# Designing a minibinder for an Odoribacter MmcQ/YjbR family protein

The chosen site on this MmcQ/YjbR family DNA-binding protein from Odoribacter posed a problem of mixed chemistry. Aromatic and methionine side chains lay among lysines, an arginine and aspartates, so a binder had to cover greasy surface without leaving charged groups stranded. All the structures and effects described here came from computational prediction, and none was measured.

Target sequence: MNIEELREYCLSLKNVTESFPFRNFSPNDVLVFKVENKMFLLTDLNAGELAVTLKCGTESVADLAEYWRAVERARMPGWMVLYLNRDMSGKEIKQWIFRSYQEVIQALPLKVRIKYKDNIDRG

Starting binder, 92 residues: QEIEKLAKRFLKALDNDDWKELLELYEEVEKAAKEKNSSFLQALADLVFIAIYFLHKGKKPKPSPPGSGGSWKKSLTKAIEKFLEEYKKKQQ

The predicted pose of the binder on its target:
Amino acid sequence: MNIEELREYCLSLKNVTESFPFRNFSPNDVLVFKVENKMFLLTDLNAGELAVTLKCGTESVADLAEYWRAVERARMPGWMVLYLNRDMSGKEIKQWIFRSYQEVIQALPLKVRIKYKDNIDRG
Amino acid sequence: QEIEKLAKRFLKALDNDDWKELLELYEEVEKAAKEKNSSFLQALADLVFIAIYFLHKGKKPKPSPPGSGGSWKKSLTKAIEKFLEEYKKKQQ
């Protein structure tokens, strides 16, 4: 999965926006995707290998990293790094992206979550 | 006032590589951004998250772009300083 495919998939999700927090100091160094103004995915465009940082909830990152070469620990608790071009397929990467997006939605008040009822069934 | 104090606290934590302080600061700024519905506070929270992403704690993850000459800390410090300048302009 390349950066264009990543952007296309993330922006296809309901009410997702992209943001470039460093826009004024370095063009597109760090790209973040948000839903309801909350971050669910970060990608560092200056990293040597394309990866994303996304929510993994209560998953054991250590166990995932033993199984997937694509998985590494993130510095933020409850998040992990996924490399987009190692041993994980584009389909599996999309499933983890959607899970991170849903975790942000699941933390929202019920009134807000109801806008996303169809997402619970399928991505 | 509160945003300036939070930004100075952020700069200090960043200078000291203080991962624990950055985590505490992130939670405080996120809570304040939600309570006040403040885009400035949310932008600050995002910068703190990015600092936590880049922070190296006894490990060597290396975003080392050639020709940058600077570390991610320099870029982030400039972003925080510009954030403060924009905030102060609005307080006039």

The binder's third helix ran across the middle of the site. Its second helix lay against the target loop bearing Arg75 and Met76, and its fourth against the loop bearing Phe22 and Phe25. Each variant was built on, and compared with, the incumbent, meaning the best design up to that point.

## The central helix and its flanks

Threonine in place of binder Tyr53 was predicted to bind less well than the incumbent. The tyrosine had rested on target Leu42 and Asp44 and hydrogen-bonded to the aspartate, whereas threonine only grazed target Leu42 and Thr53. It kept a hydroxyl but apparently lacked the reach to use it. Binder Trp19 also lost its hydrogen bond to the backbone of target Arg75.

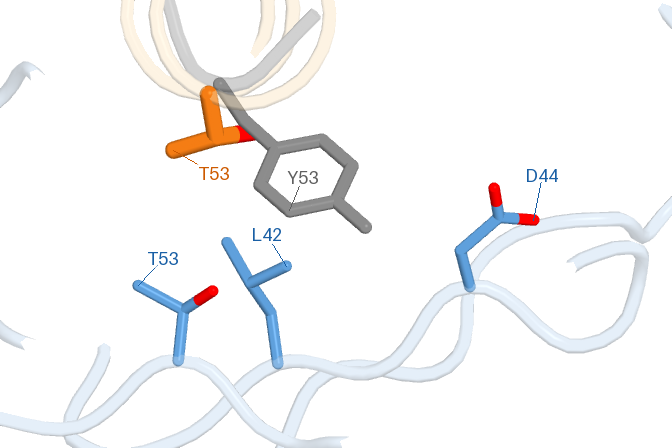
Threonine in place of binder Tyr53 near target Leu42, Asp44 and Thr53, with the old side chain gray, the new one orange and target residues blue. Only one of the repeated predictions is pictured each time, with dashes for its possible hydrogen bonds; the text goes by what most predictions agree on, which may be fewer bonds.

With proline in place of binder Ala79, affinity probably sank. The alanine, in the fourth helix, had touched target Phe22 and Phe25, but proline kept only Phe25. The pose shifted, and binder Lys78 and Lys82 came off that ring. Proline cannot donate a helical backbone hydrogen bond, so distortion was a plausible cause.

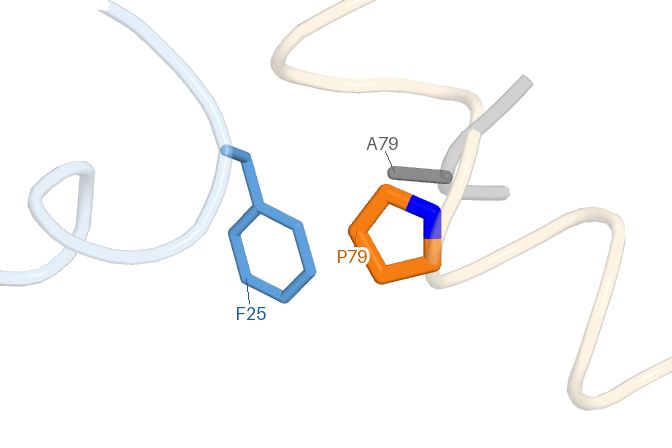
Proline in place of binder Ala79 beside target Phe25, with the old binder laid onto the new pose.

Arginine in place of binder Gln42 had an unfavorable predicted effect. The glutamine had skimmed target Lys34, Asn37 and Lys38. Arginine pressed against the latter two but brought positive charge close to Lys38, as binder Lys34 now did too, and repulsion likely outweighed the added contact.

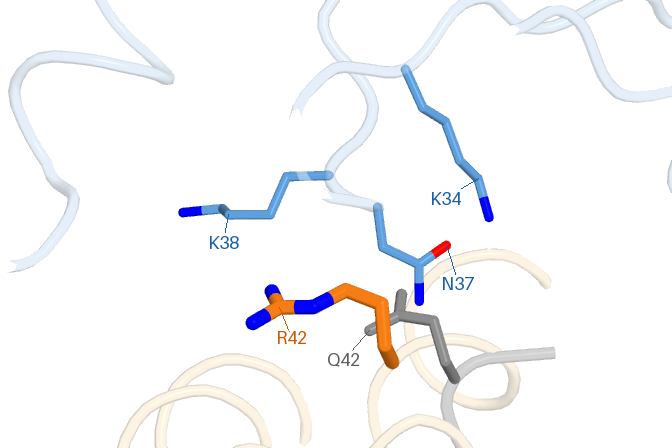
Arginine in place of binder Gln42 near target Lys34, Asn37 and Lys38.

Aspartate in place of binder Tyr26 ranked below the incumbent in the prediction. The ring had covered target Met76 from the second helix, and the short, charged replacement found no lasting partner. Binder Leu23 also left target Pro77, suggesting poorer cover for this nonpolar patch.

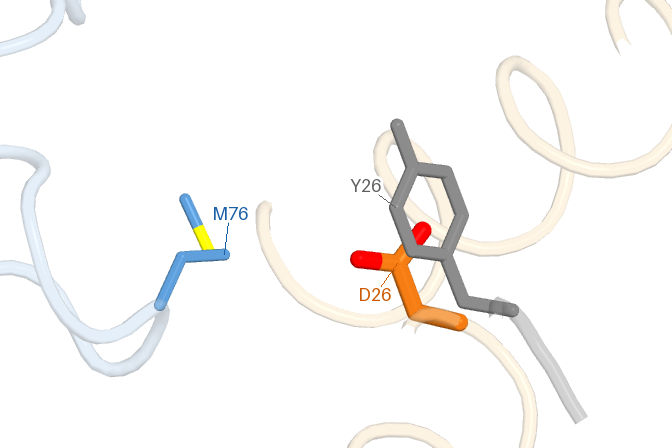
Aspartate in place of binder Tyr26 near target Met76.

A binder with alanine in place of Ile52, threonine in place of Tyr53, histidine in place of Lys59 and valine in place of Leu76 probably lost affinity. Position 52 largely withdrew from target Arg75 and Met76, position 53 traded target Leu42 and Asp44 for Thr53, and position 59 lost a faint contact with Arg75. Valine still met target Phe22. The threonine had been unfavorable alone, but the other swaps' shares were unresolved.

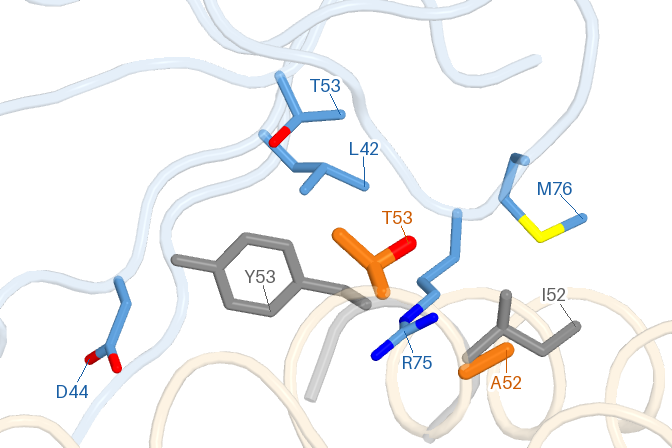
Threonine in place of binder Tyr53 and alanine in place of Ile52, with target Leu42, Asp44, Thr53, Arg75 and Met76.

## Around target Asp44, Arg75 and Met76

Tyrosine in place of binder Gly58 had a favorable predicted effect and was carried forward. Glycine, at the end of the third helix, had made no stable contact, while tyrosine reached target Asp44 with a hydrogen bond, a natural pairing of hydroxyl and carboxylate. Binder Leu47 also settled on target Phe22. The backbone hydrogen bond from binder Trp19 to target Arg75 disappeared here too, so it did not seem essential.

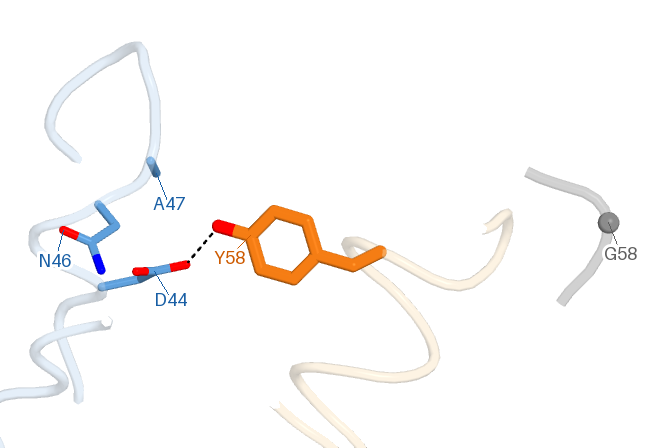
Tyrosine in place of binder Gly58 near target Asp44, Asn46 and Ala47, with the old binder laid onto the new pose.

Alanine in place of Tyr26, leucine in place of Glu30, arginine in place of His56 and arginine in place of Lys82 together put the binder's predicted binding far below the incumbent's. The original residues had contacted target Met76, Lys38, Arg75 and Phe25 respectively, Glu30 through a salt bridge. No reliable pose emerged, so neither new contacts nor a single cause could be identified.

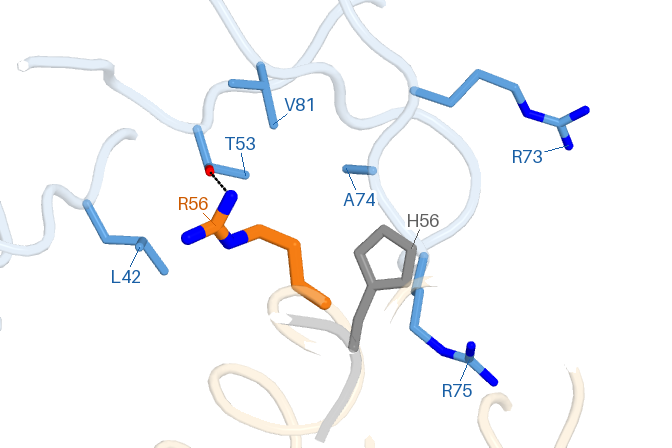
Arginine in place of binder His56, with target residues including Arg73, Ala74 and Arg75.

With asparagine in place of binder Leu23, affinity probably fell. Leucine had lain against target Met76, whereas asparagine only brushed it and Arg75. A polar amide seemed a poor substitute for hydrocarbon beside a methionine.

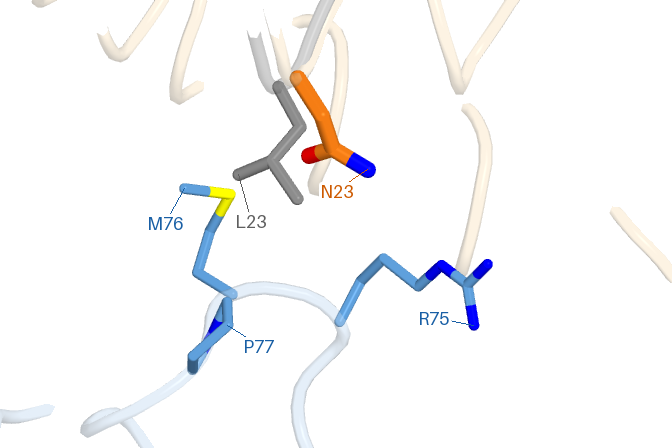
Asparagine in place of binder Leu23 near target Arg75, Met76 and Pro77.

## The aromatic loop and the third helix

Alanine in place of binder Ile50 was computed to be unfavorable. Isoleucine had sat on target Pro21 and Phe22, while alanine met Phe22 and Phe25 in a shifted pose. Binder Tyr53 lost both target Leu42 and its hydrogen bond to Asp44, suggesting that the isoleucine's bulk had helped position the whole helix.

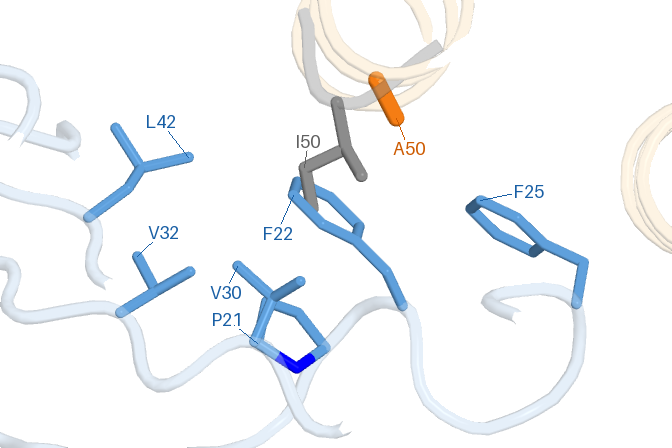
Alanine in place of binder Ile50, with target residues including Pro21, Phe22 and Phe25.

Valine in place of binder Lys82 came out level with the incumbent in the prediction and was not kept. Lysine had leaned on target Phe25 and valine made no persistent contact, so this peripheral touch apparently contributed little.

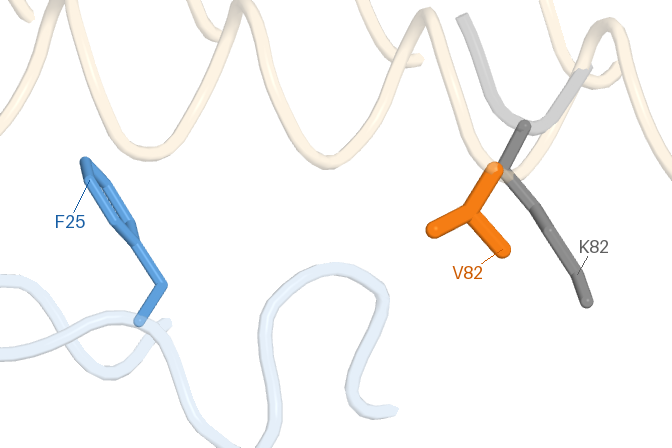
Valine in place of binder Lys82 near target Phe25.

With methionine in place of binder His56, affinity probably dropped far below the incumbent's. Histidine had lain against target Arg75, and methionine touched both Arg75 and Ala74, although binder Leu47 slipped off target Phe22. These contacts did not explain so large a loss.

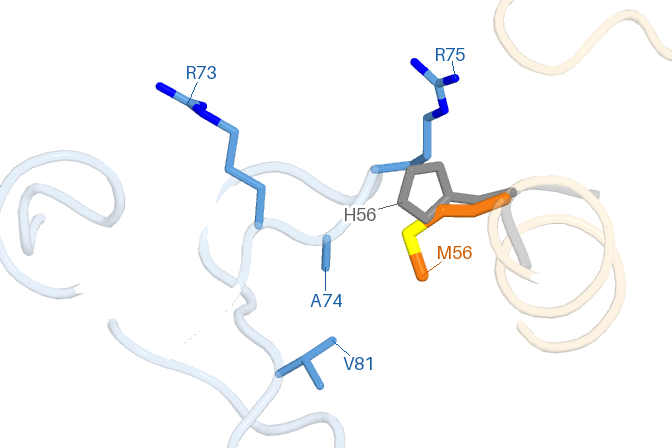
Methionine in place of binder His56 near target Arg73, Ala74, Arg75 and Val81.

Leucine in place of binder Ser75 had a favorable modelled effect and joined the incumbent. Serine, in the fourth helix, had touched target Phe25 and Ser26, hydrogen-bonding to the former's backbone and to the latter. Leucine gave up those bonds and nestled against target Phe22 and Phe25, while binder Ala79 lost Phe25. Covering the rings was likely worth more than polar bonds that water could also supply.

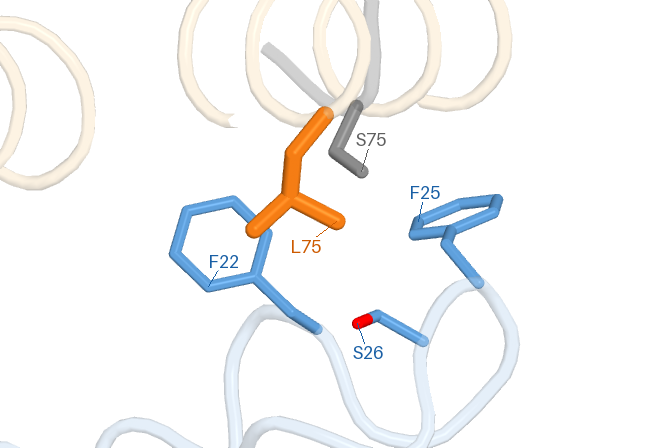
Leucine in place of binder Ser75 beside target Phe22, Phe25 and Ser26.

Asparagine in place of binder Phe54 ranked far below the incumbent for predicted binding. The ring had contacted target Phe22 and Val30, whereas asparagine hydrogen-bonded to target Ser26 and the Phe25 backbone. The pose moved, taking binder Ile50 off target Pro21 and breaking the bond from binder Tyr53 to target Asp44. New hydrogen bonds apparently could not replace a hydrophobic anchor.

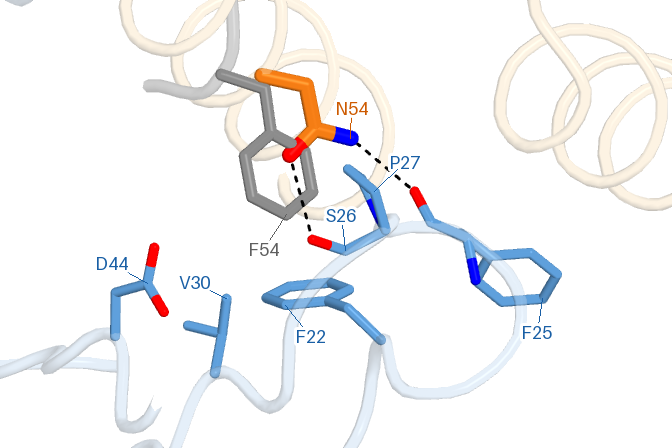
Asparagine in place of binder Phe54, with target residues including Phe22, Phe25, Ser26 and Val30.

With tryptophan in place of binder Tyr58, affinity probably declined. Tyrosine had both touched and hydrogen-bonded to target Asp44, but tryptophan, like the original glycine, held no consistent contact. A well-placed hydroxyl therefore seemed to matter more than ring size.

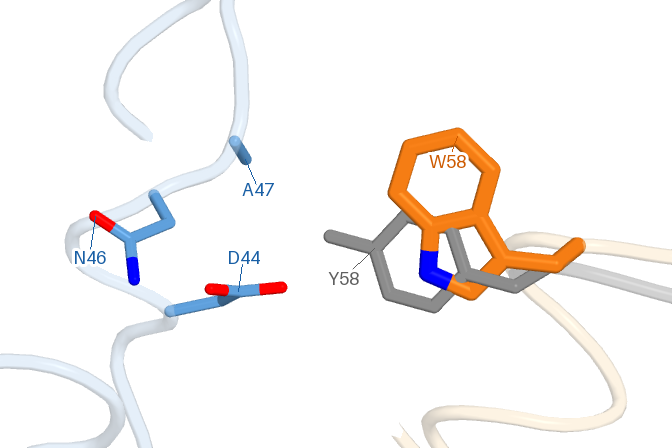
Tryptophan in place of binder Tyr58 near target Asp44, Asn46 and Ala47.

## Across the second, third and fourth helices

In the binder, aspartate in place of Trp19, tryptophan in place of Tyr26, valine in place of Phe49 and tryptophan in place of Lys78 had an unfavorable combined effect on predicted binding. Position 19 turned its packing on target Arg75 into a salt bridge, position 26 extended from target Met76 to Pro77 and Trp79, and position 78 added target Asn24 to Phe25. Valine, however, kept only target Met39 and Met76, losing Leu42 and Trp79, and the salt bridge from binder Glu30 to target Lys38 broke. Central losses may have outweighed peripheral gains, though no swap was isolated.

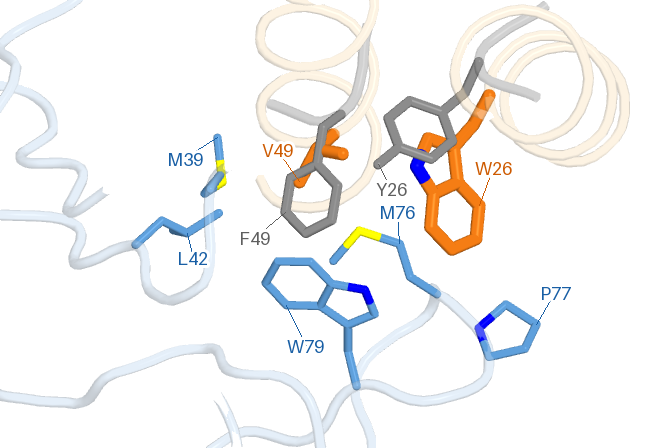
Valine in place of binder Phe49 and tryptophan in place of Tyr26, with target Met39, Leu42, Met76, Pro77 and Trp79.

Aspartate in place of binder Lys20 was modelled as level with the incumbent and was not retained. Neither residue engaged the target, which probably explained why reversing the charge mattered so little.

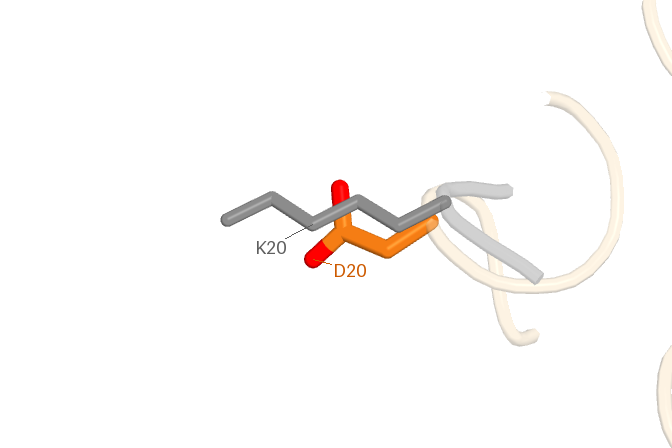
Aspartate in place of binder Lys20, with no target residue close enough to be drawn.

With leucine in place of binder Lys78, affinity probably stayed about the same, and the incumbent stood. Both residues rested on target Phe25, where lysine's hydrocarbon stem presumably served as well as leucine.

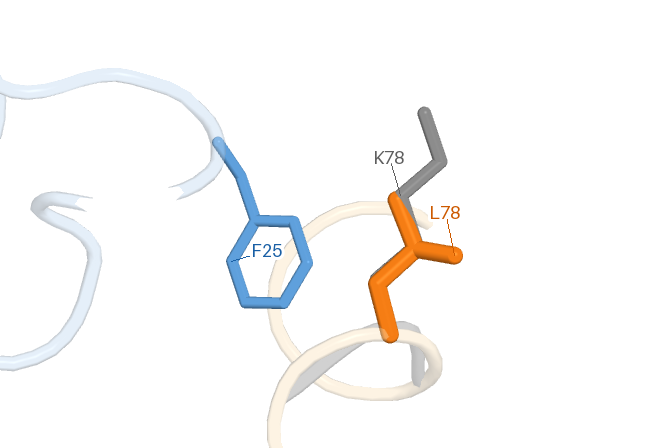
Leucine in place of binder Lys78 beside target Phe25.

Histidine in place of Tyr26, tyrosine in place of Leu47, lysine in place of Ser71 and leucine in place of Lys78 were jointly favorable for the binder's predicted affinity, and all were carried forward. Histidine kept target Met76 covered, and leucine stayed on target Phe25. Tyrosine preserved the contact with target Phe22 and added a hydrogen bond to the Pro21 backbone. Lysine brushed target Ser26, Asp29 and Asn46, where serine had made no contact. The new hydrogen bond was a plausible contributor, but only the leucine had been tried alone, with no clear effect.

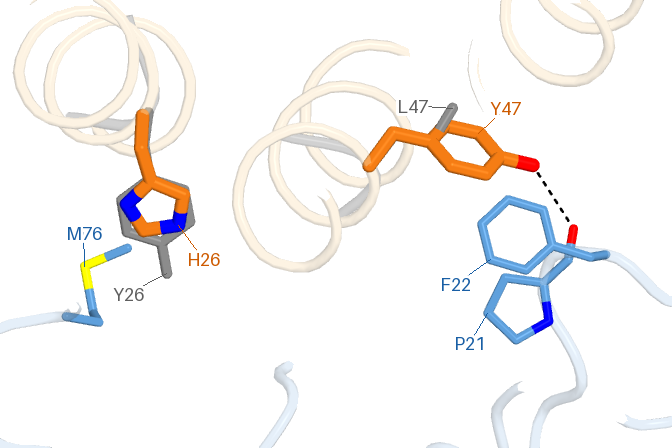
Tyrosine in place of binder Leu47 and histidine in place of Tyr26, with target Pro21, Phe22 and Met76.

Valine in place of Leu23, alanine in place of Val48, threonine in place of Tyr53 and methionine in place of Leu78 left the binder's predicted binding far below the incumbent's. Position 23 lost target Met76, and position 53 again exchanged target Leu42 and Asp44 for Thr53. Position 48 remained out of contact, and position 78 kept target Phe25. Binder Phe54 also moved from target Phe22 toward Leu42 and Asp44. The losses at 23 and 53 echoed earlier single swaps, although their shares could not be separated.

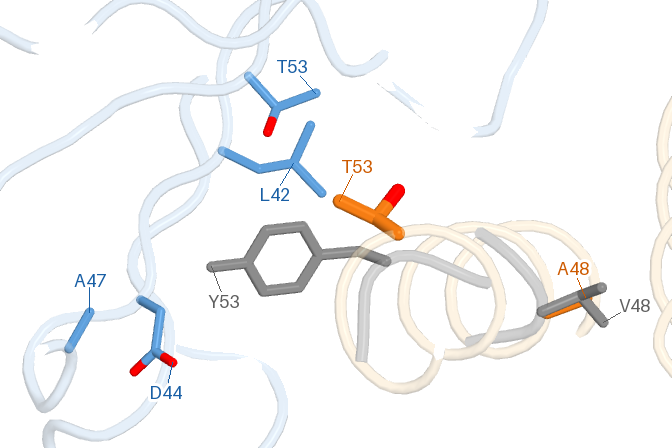
Threonine in place of binder Tyr53 and alanine in place of Val48, with target Leu42, Asp44, Ala47 and Thr53.

## What the target wants

The best design carried His26, Tyr47, Tyr58, Lys71, Leu75 and Leu78. It was predicted to bind far better than the starting binder, with a confidently modelled interface.

Final binder: QEIEKLAKRFLKALDNDDWKELLELHEEVEKAAKEKNSSFLQALADYVFIAIYFLHKYKKPKPSPPGSGGKWKKLLTLAIEKFLEEYKKKQQ

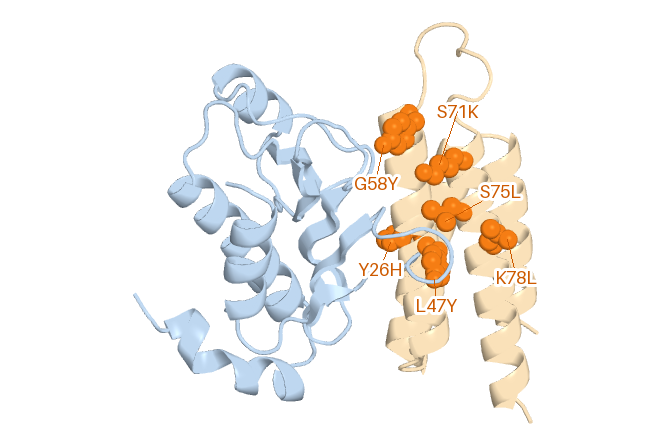
The whole final complex, with the target pale blue, the binder pale orange and side chains that differ from the start shown as orange spheres.

The predictions favored bulky nonpolar side chains against the target's Pro21, Phe22 and Phe25 loop, supplied by binder Ile50, Phe54 and Leu75. They favored tyrosines at binder positions 53 and 58, both hydrogen-bonded to target Asp44. On the other flank they favored histidine at binder position 56 beside target Arg75, and leucine at 23 and a ring at 26 over target Met76. Binder Phe49, Ile52 and Tyr47, and the salt bridges from binder Glu30 and Asp46 to target Lys38 and Lys34, belonged to the best interface but were never tested singly.

The predictions disfavored shrinking the hydrophobic anchors or making them polar, adding positive charge near target Lys38, and putting proline at binder position 79 or methionine at 56. Binder positions 20, 78 and 82 tolerated the single swaps tried and looked the freest to change.